# Fitting a nanobody to the exposed backbone and greasy helix of a DUF1828 protein

This site poses a mixed chemical problem. A loop carrying charged side chains and exposed backbone lies beside a hydrophobic stretch of helix, so a binder must offer hydrogen bonds and nonpolar surface close together. The target is a DUF1828 domain-containing protein from Companilactobacillus mishanensis, possibly just one domain of it.

Target sequence: MDEPEYLVFPFEIKDFGKIKMRLIRNKGMVTLSDEGKVQMYVKNNDISQSVISHFLEKYKVKQHGKELFVIVPENELKMAKDRLLQAILGILVN

Starting nanobody: QVQLQESGGGLVQAGDSLRLSCAASGRTSSISAMGWFRQAPGKEREFVAASDDDTFYLDSVKGRFTISRNNAKNTVYLQMNSLKPEDTAVYYCVAFPRTGSSGSVPRKPGLYWGQGTQVTVSS

The two are predicted to dock like this:
């Protein structure tokens, strides 16, 4: 197993920490994942699931269990990063 | 604590430019990055731009908006060019707390917010 690769952003939010995305590369596709951190924050800060669903739909972010993620071809990594970041930031402030 | 003071909003016509400013005061050493969110009537707050060493933008404003900082003045600017009616919103300055210095930040939304400045773009 390769060591985990992360994209780390300089944005910190109280009781959440820095925004980080796990990056997984597989056969020309990349996955960016929050590793379930947003949903853990949501539970502790009374953010409604309707707010989460709104931003997931708006920025085309998928959910499996607590995990929020985007899967795209590797050449779309920059766009995927921006979409997941915007979704996370939107959720955390509403 | 940290206080944020926005300025530069107003009423403009589509195609015009506008420059927002936001000065931070107080315990500014507790800030890691500064930026902007906006909220249109009846909509959720959305991220617009932020800056530390790098810059980050909402896709729909890329190429039209430019964020910049004057670190000596703890001031962030948002230059908004080619404004569209869809850009109409209250623009909020925000400051992201530094890890370990976030104790004074309100629990929700977990970062520092300004009072907002109205930007209205008429067609």

All structures and binding effects here are computed, not measured, and could be mistaken. Numbering runs sequentially along each chain and follows no antibody scheme. Every change is made in the nanobody, and each variant is built on and compared with the best design so far.

## The edges of the hydrophobic patch

The first variant is Ala33→Gly + Pro109→His. Ala33, in CDR1, rests on the target's Phe11, and Pro109, in CDR3, on its Val93. The pair is disfavored by the calculation. Gly33 has no stable contact and His109 only grazes Val93. Hydrogen bonds appear elsewhere, but apparently do not repay the lost nonpolar packing.

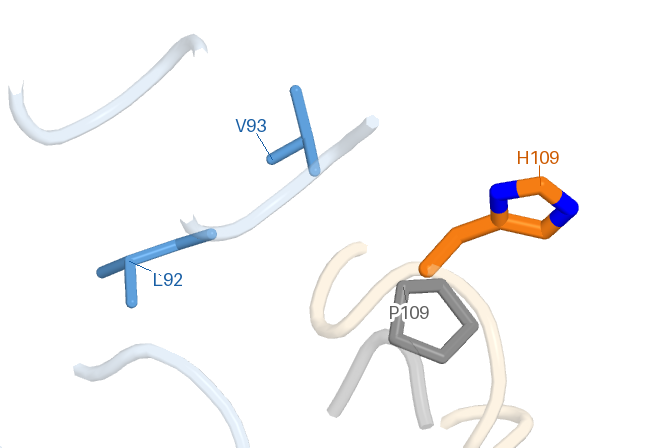
Pro109→His near target Leu92 and Val93, with the old side chain gray, the new one orange and target residues blue. In every panel, a dashed line is a polar contact in that particular model; the text follows the consensus of the predictions, so the two can differ.

Lys108→Arg alters a CDR3 residue that skims the target's Asn45, Asp46, Ile47 and Asn94. It is predicted to be neutral and is not kept. Arginine lies against Ile47 and hydrogen-bonds to the Asn94 backbone, so extra contacts need not improve a design.

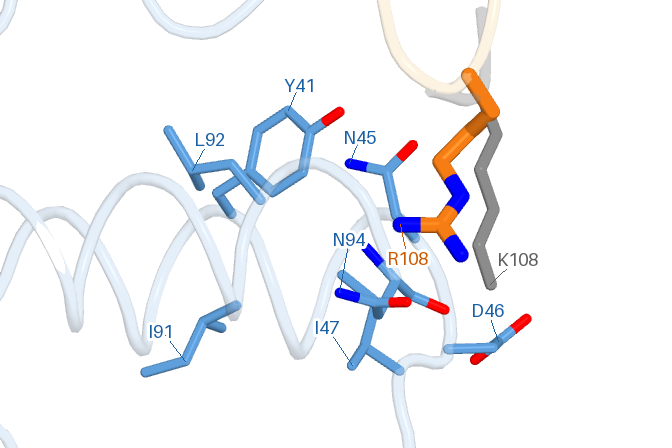
Lys108→Arg among target residues including Asn45, Asp46, Ile47 and Asn94.

In Asp52→Ser + Phe96→Leu, the CDR2 aspartate starts against target Pro10, while the CDR3 phenylalanine spans target Phe11 and Leu89. This variant is expected to reduce affinity sharply. No reliable binding pose emerges. Leucine may be too small to replace the ring, though the two changes cannot be separated.

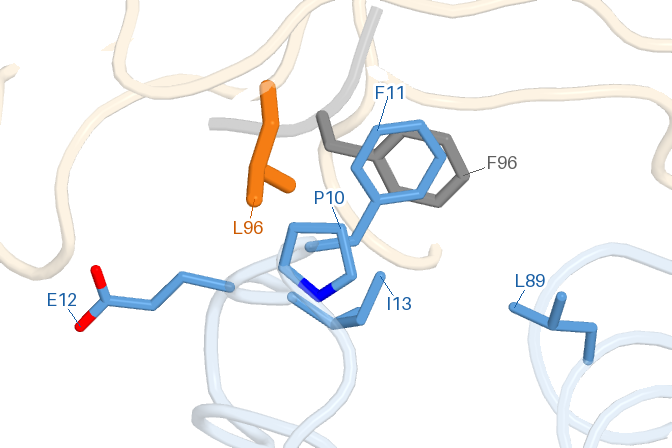
Phe96→Leu beside target Pro10 to Ile13 and Leu89.

## CDR3 along the target loop, and the CDR2 flank

Pro97→Gln + Pro106→Gln replaces CDR3 prolines, the first lying on target Glu12 and the second brushing Lys14. The result is far inferior by the score, with no dependable pose. Proline restricts the backbone, so the pair may have held CDR3 in shape.

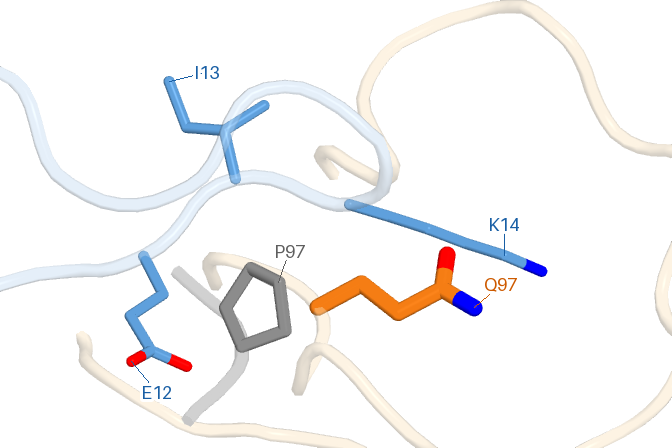
Pro97→Gln next to target Glu12, Ile13 and Lys14.

Gly103→Pro + Arg107→Tyr also falls in CDR3. The Gly103 backbone hydrogen-bonds to target Lys14, and Arg107 lightly touches Lys14, Asp15, Tyr41 and Asn45. Together the changes are predicted to diminish binding. The Lys14 bond disappears and Tyr107 finds no steady partner. Proline, rigid and lacking an amide hydrogen, may suit this turn poorly.

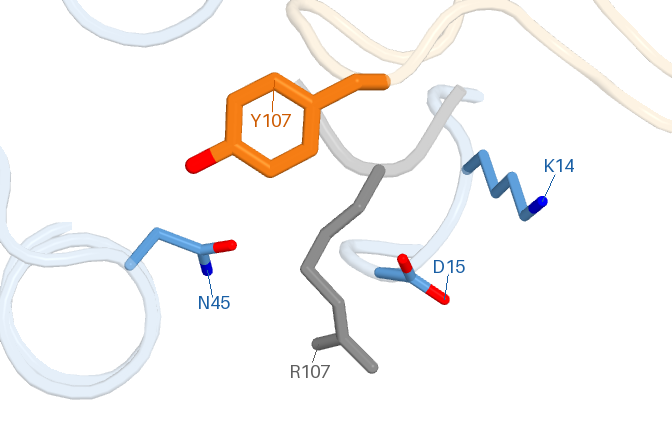
Arg107→Tyr near target Lys14, Asp15 and Asn45.

Next comes Leu58→Ala + Thr99→Ser. Leu58, in CDR2, just reaches the target's Tyr59 and Gln86, while Thr99, in CDR3, hydrogen-bonds to its Glu12. The calculation favors this variant, and both changes are carried forward. Ala58 settles against Gln86, but Ser99 keeps only a faint Glu12 contact. A smaller residue at 58 may allow a closer approach, though neither change is tested alone.

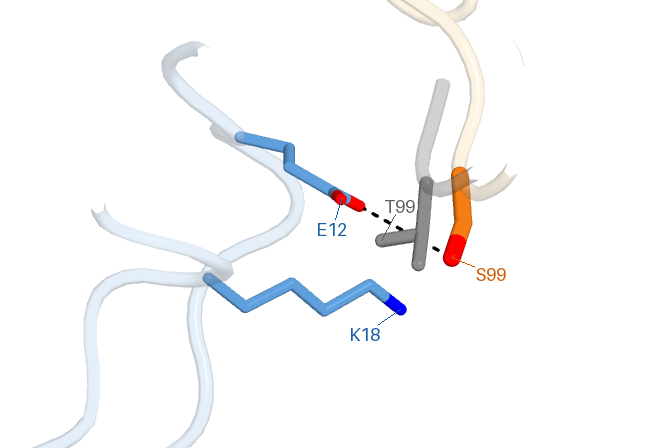
Thr99→Ser near target Glu12 and Lys18.

Ser102→Gly removes a CDR3 side chain that now only grazes target Lys14. The change is predicted to be neutral and is left behind. Gly102 gains a backbone hydrogen bond to Lys14 while the nanobody's Val105 loses one, which looks like an even trade.

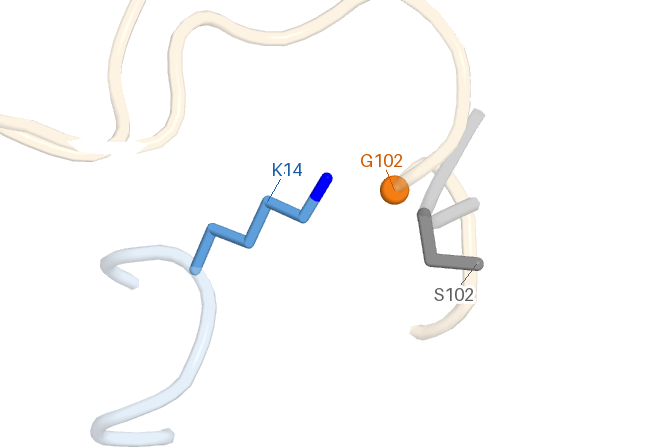
Ser102→Gly beside target Lys14.

## Around the target's Phe11 and Lys14

Phe96→Tyr + Leu111→Pro involves CDR3 residues that both contact target Ile13, with Phe96 also covering Phe11 and Leu89. The combination is predicted to be severely deleterious, and it yields no trustworthy pose. A hydroxyl in greasy surroundings could be responsible, as could a proline that distorts the neighboring backbone.

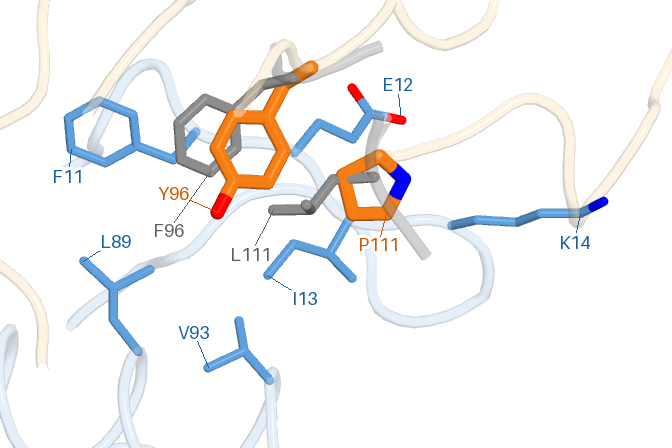
Phe96→Tyr + Leu111→Pro, laid onto the earlier design's pose, with target Phe11 to Lys14, Leu89 and Val93.

The variant Phe56→Leu + Pro109→Ala shrinks a CDR2 ring that covers target Phe9, Pro10, Phe11 and Leu85, along with the proline on target Val93. It is strongly disfavored by the calculation. Leu56 retains only Phe11 and Leu85, while Ala109 still meets Val93. Lost aromatic surface, lost rigidity or both could explain the drop.

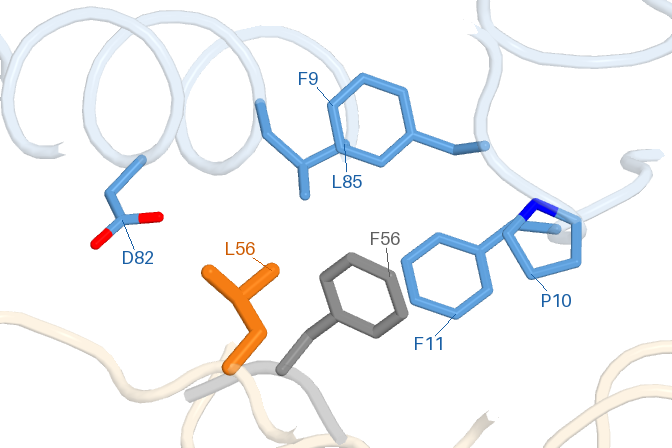
Phe56→Leu with target Phe9, Pro10, Phe11, Asp82 and Leu85.

Val105→Asp puts a negative charge on a CDR3 residue that leans on target Lys14 and hydrogen-bonds to it through the backbone. Predicted binding diminishes greatly. No salt bridge forms: Asp105 loses steady contact, and the nanobody's Gly110 loses its backbone bond to Lys14 too. Valine probably suits the lysine's hydrocarbon stem and steadies the surrounding loop.

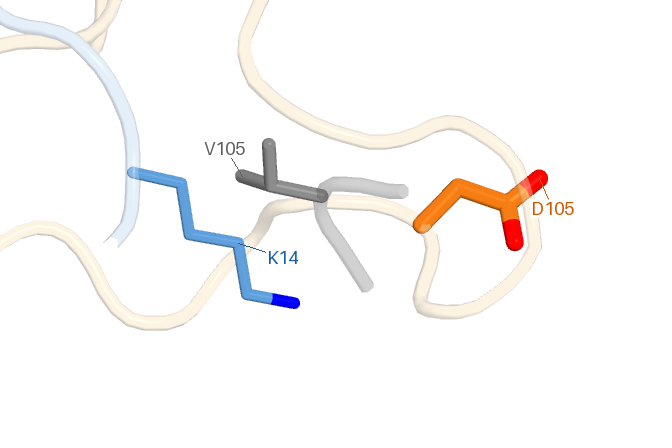
Val105→Asp beside target Lys14.

Phe56→Tyr + Arg107→Val changes the ring over the target's Phe9, Pro10, Phe11 and Leu85, plus an arginine skimming its Tyr41, Asn44 and Asn45. The effect is predicted to be neutral, and neither change is adopted. Tyr56 keeps those contacts except Pro10, and Val107 remains peripheral. Position 56 seems to tolerate a hydroxyl on its ring.

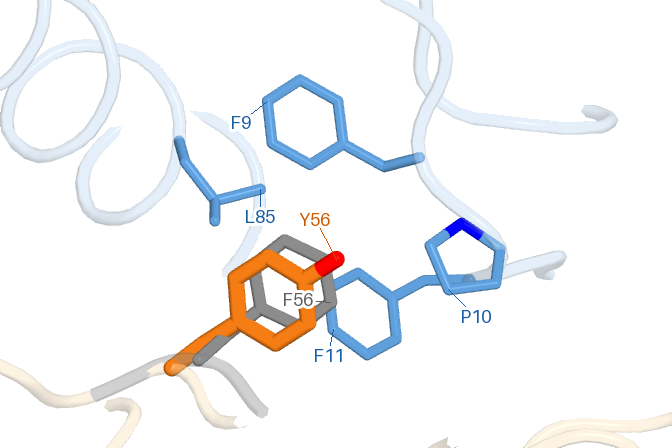
Phe56→Tyr with target Phe9, Pro10, Phe11 and Leu85.

In Ala58→Ser + Phe96→Lys, the alanine starts on target Gln86 and the phenylalanine among target Phe11, Ile13 and Leu89. Expected affinity falls steeply, and no credible pose is found. Burying a charge in this nonpolar cluster is the likelier cause, although serine may contribute.

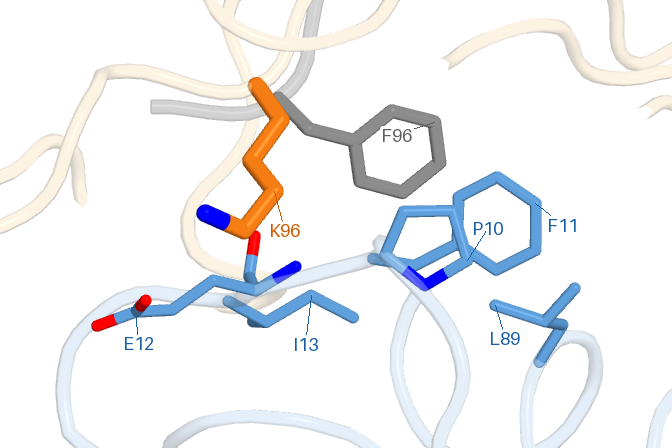
Phe96→Lys, laid onto the earlier design's pose, with target Pro10 to Ile13 and Leu89.

Phe96→Tyr alone tests the same Phe11, Ile13 and Leu89 contacts. It is inferior by the score. Tyrosine keeps Phe11 and Ile13 but loses Leu89, as does the nanobody's framework Phe37. The hydroxyl probably fits this cluster poorly, and the milder setback suggests that Leu111→Pro added to the earlier one.

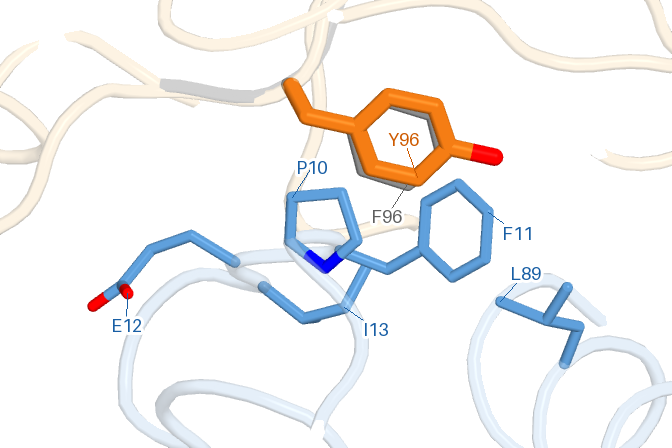
Phe96→Tyr with target Pro10 to Ile13 and Leu89.

## The rim of the site

Ser102→Trp + Lys108→Arg enlarges residues with only glancing contacts, Ser102 with target Lys14 and Lys108 with target Asn45, Asp46, Ile47 and Asn94. The pair is predicted to boost binding and is carried forward. Trp102 spreads over the target's Ile13, Lys14, Asp15 and Gly17, with a backbone hydrogen bond to Lys14. Arg108 repeats its Ile47 and Asn94 contacts. Since arginine alone was neutral on an earlier design, the broad indole ring probably supplies most of the gain.

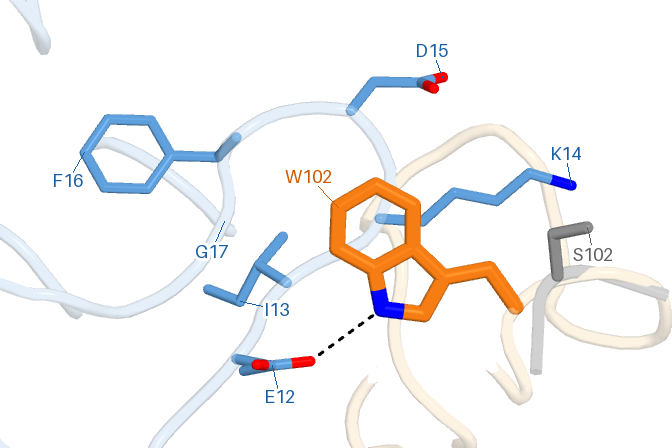
Ser102→Trp along target Glu12 to Gly17.

Asp52→Gly strips away the CDR2 side chain resting on target Pro10. It is expected to enhance affinity and joins the best design so far. Gly52 itself hardly touches target Phe11, but contacts shift elsewhere: framework Phe47 reaches target Phe9, and Glu44 takes over from Glu46 in a salt bridge to target Lys58. Removing a carboxylate from a nonpolar edge may let the nanobody settle more comfortably.

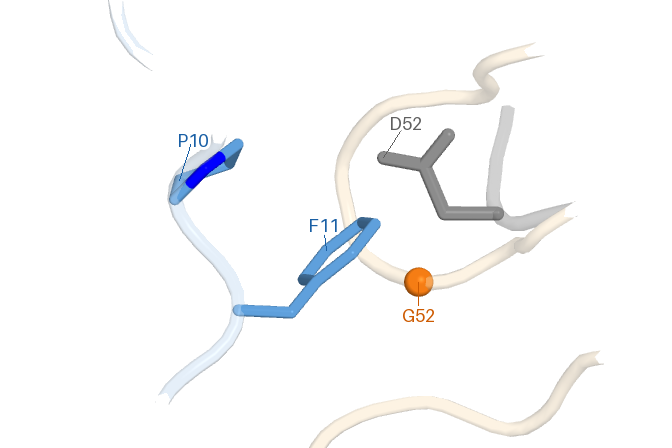
Asp52→Gly near target Pro10 and Phe11.

Pro109→Gly removes the ring that sits on target Val93. The change is predicted to be strongly deleterious. Gly109 merely brushes the target's Ile13, Tyr41, Leu92 and Val93, and framework Phe47 loses its contacts with target Phe9 and Gln86. Proline likely provides both packing and stiffness, consistent with the setbacks for the pairs containing histidine or alanine here.

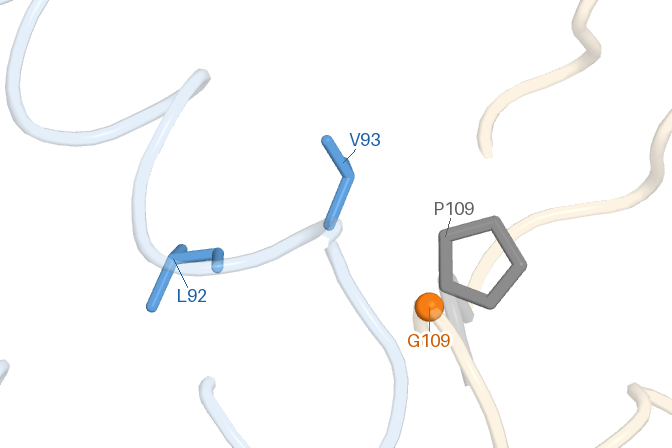
Pro109→Gly near target Leu92 and Val93.

## What this target wants

The overall best design carries Asp52→Gly + Leu58→Ala + Thr99→Ser + Ser102→Trp + Lys108→Arg. It is far superior to the start by the score, and its interface is predicted with confidence.

Final sequence: QVQLQESGGGLVQAGDSLRLSCAASGRTSSISAMGWFRQAPGKEREFVAASGDDTFYADSVKGRFTISRNNAKNTVYLQMNSLKPEDTAVYYCVAFPRSGSWGSVPRRPGLYWGQGTQVTVSS

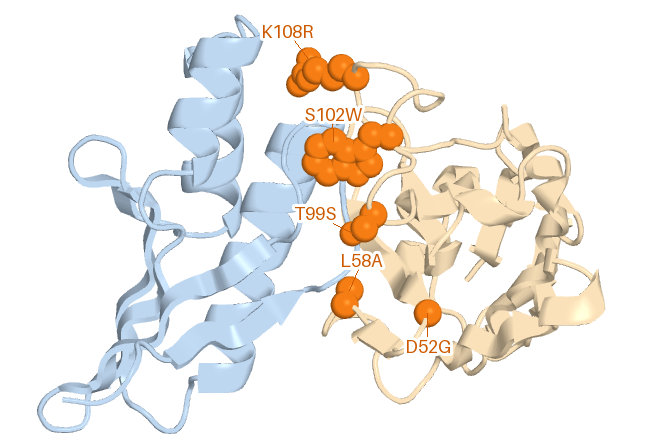
The whole final complex, with the target pale blue, the nanobody pale orange and side chains that differ from the start as orange spheres.

The predictions favor nonpolar cover for the target's Phe9, Phe11, Ile13, Leu89 and Val93. On the nanobody, that means phenylalanine at 96, probably an aromatic ring at 56, and proline at 109. Ala33 and Leu111 add to this cover, as do the untested framework residues Phe37, Phe47 and Trp113.

Along the target loop from Glu12 to Gly17, they favor backbone hydrogen bonds to Lys14 from nanobody positions 102, 105 and 110, with valine at 105 and a broad tryptophan at 102. Small residues appear to suit CDR2: glycine at 52 and, less certainly, alanine at 58.

The calculations argue against a hydroxyl or charge at 96, an acid at 105 despite the nearby lysine, and glycine at 109. On the weaker evidence of paired changes, they also discourage removing the prolines at 97 and 106 or introducing one at 103 or 111.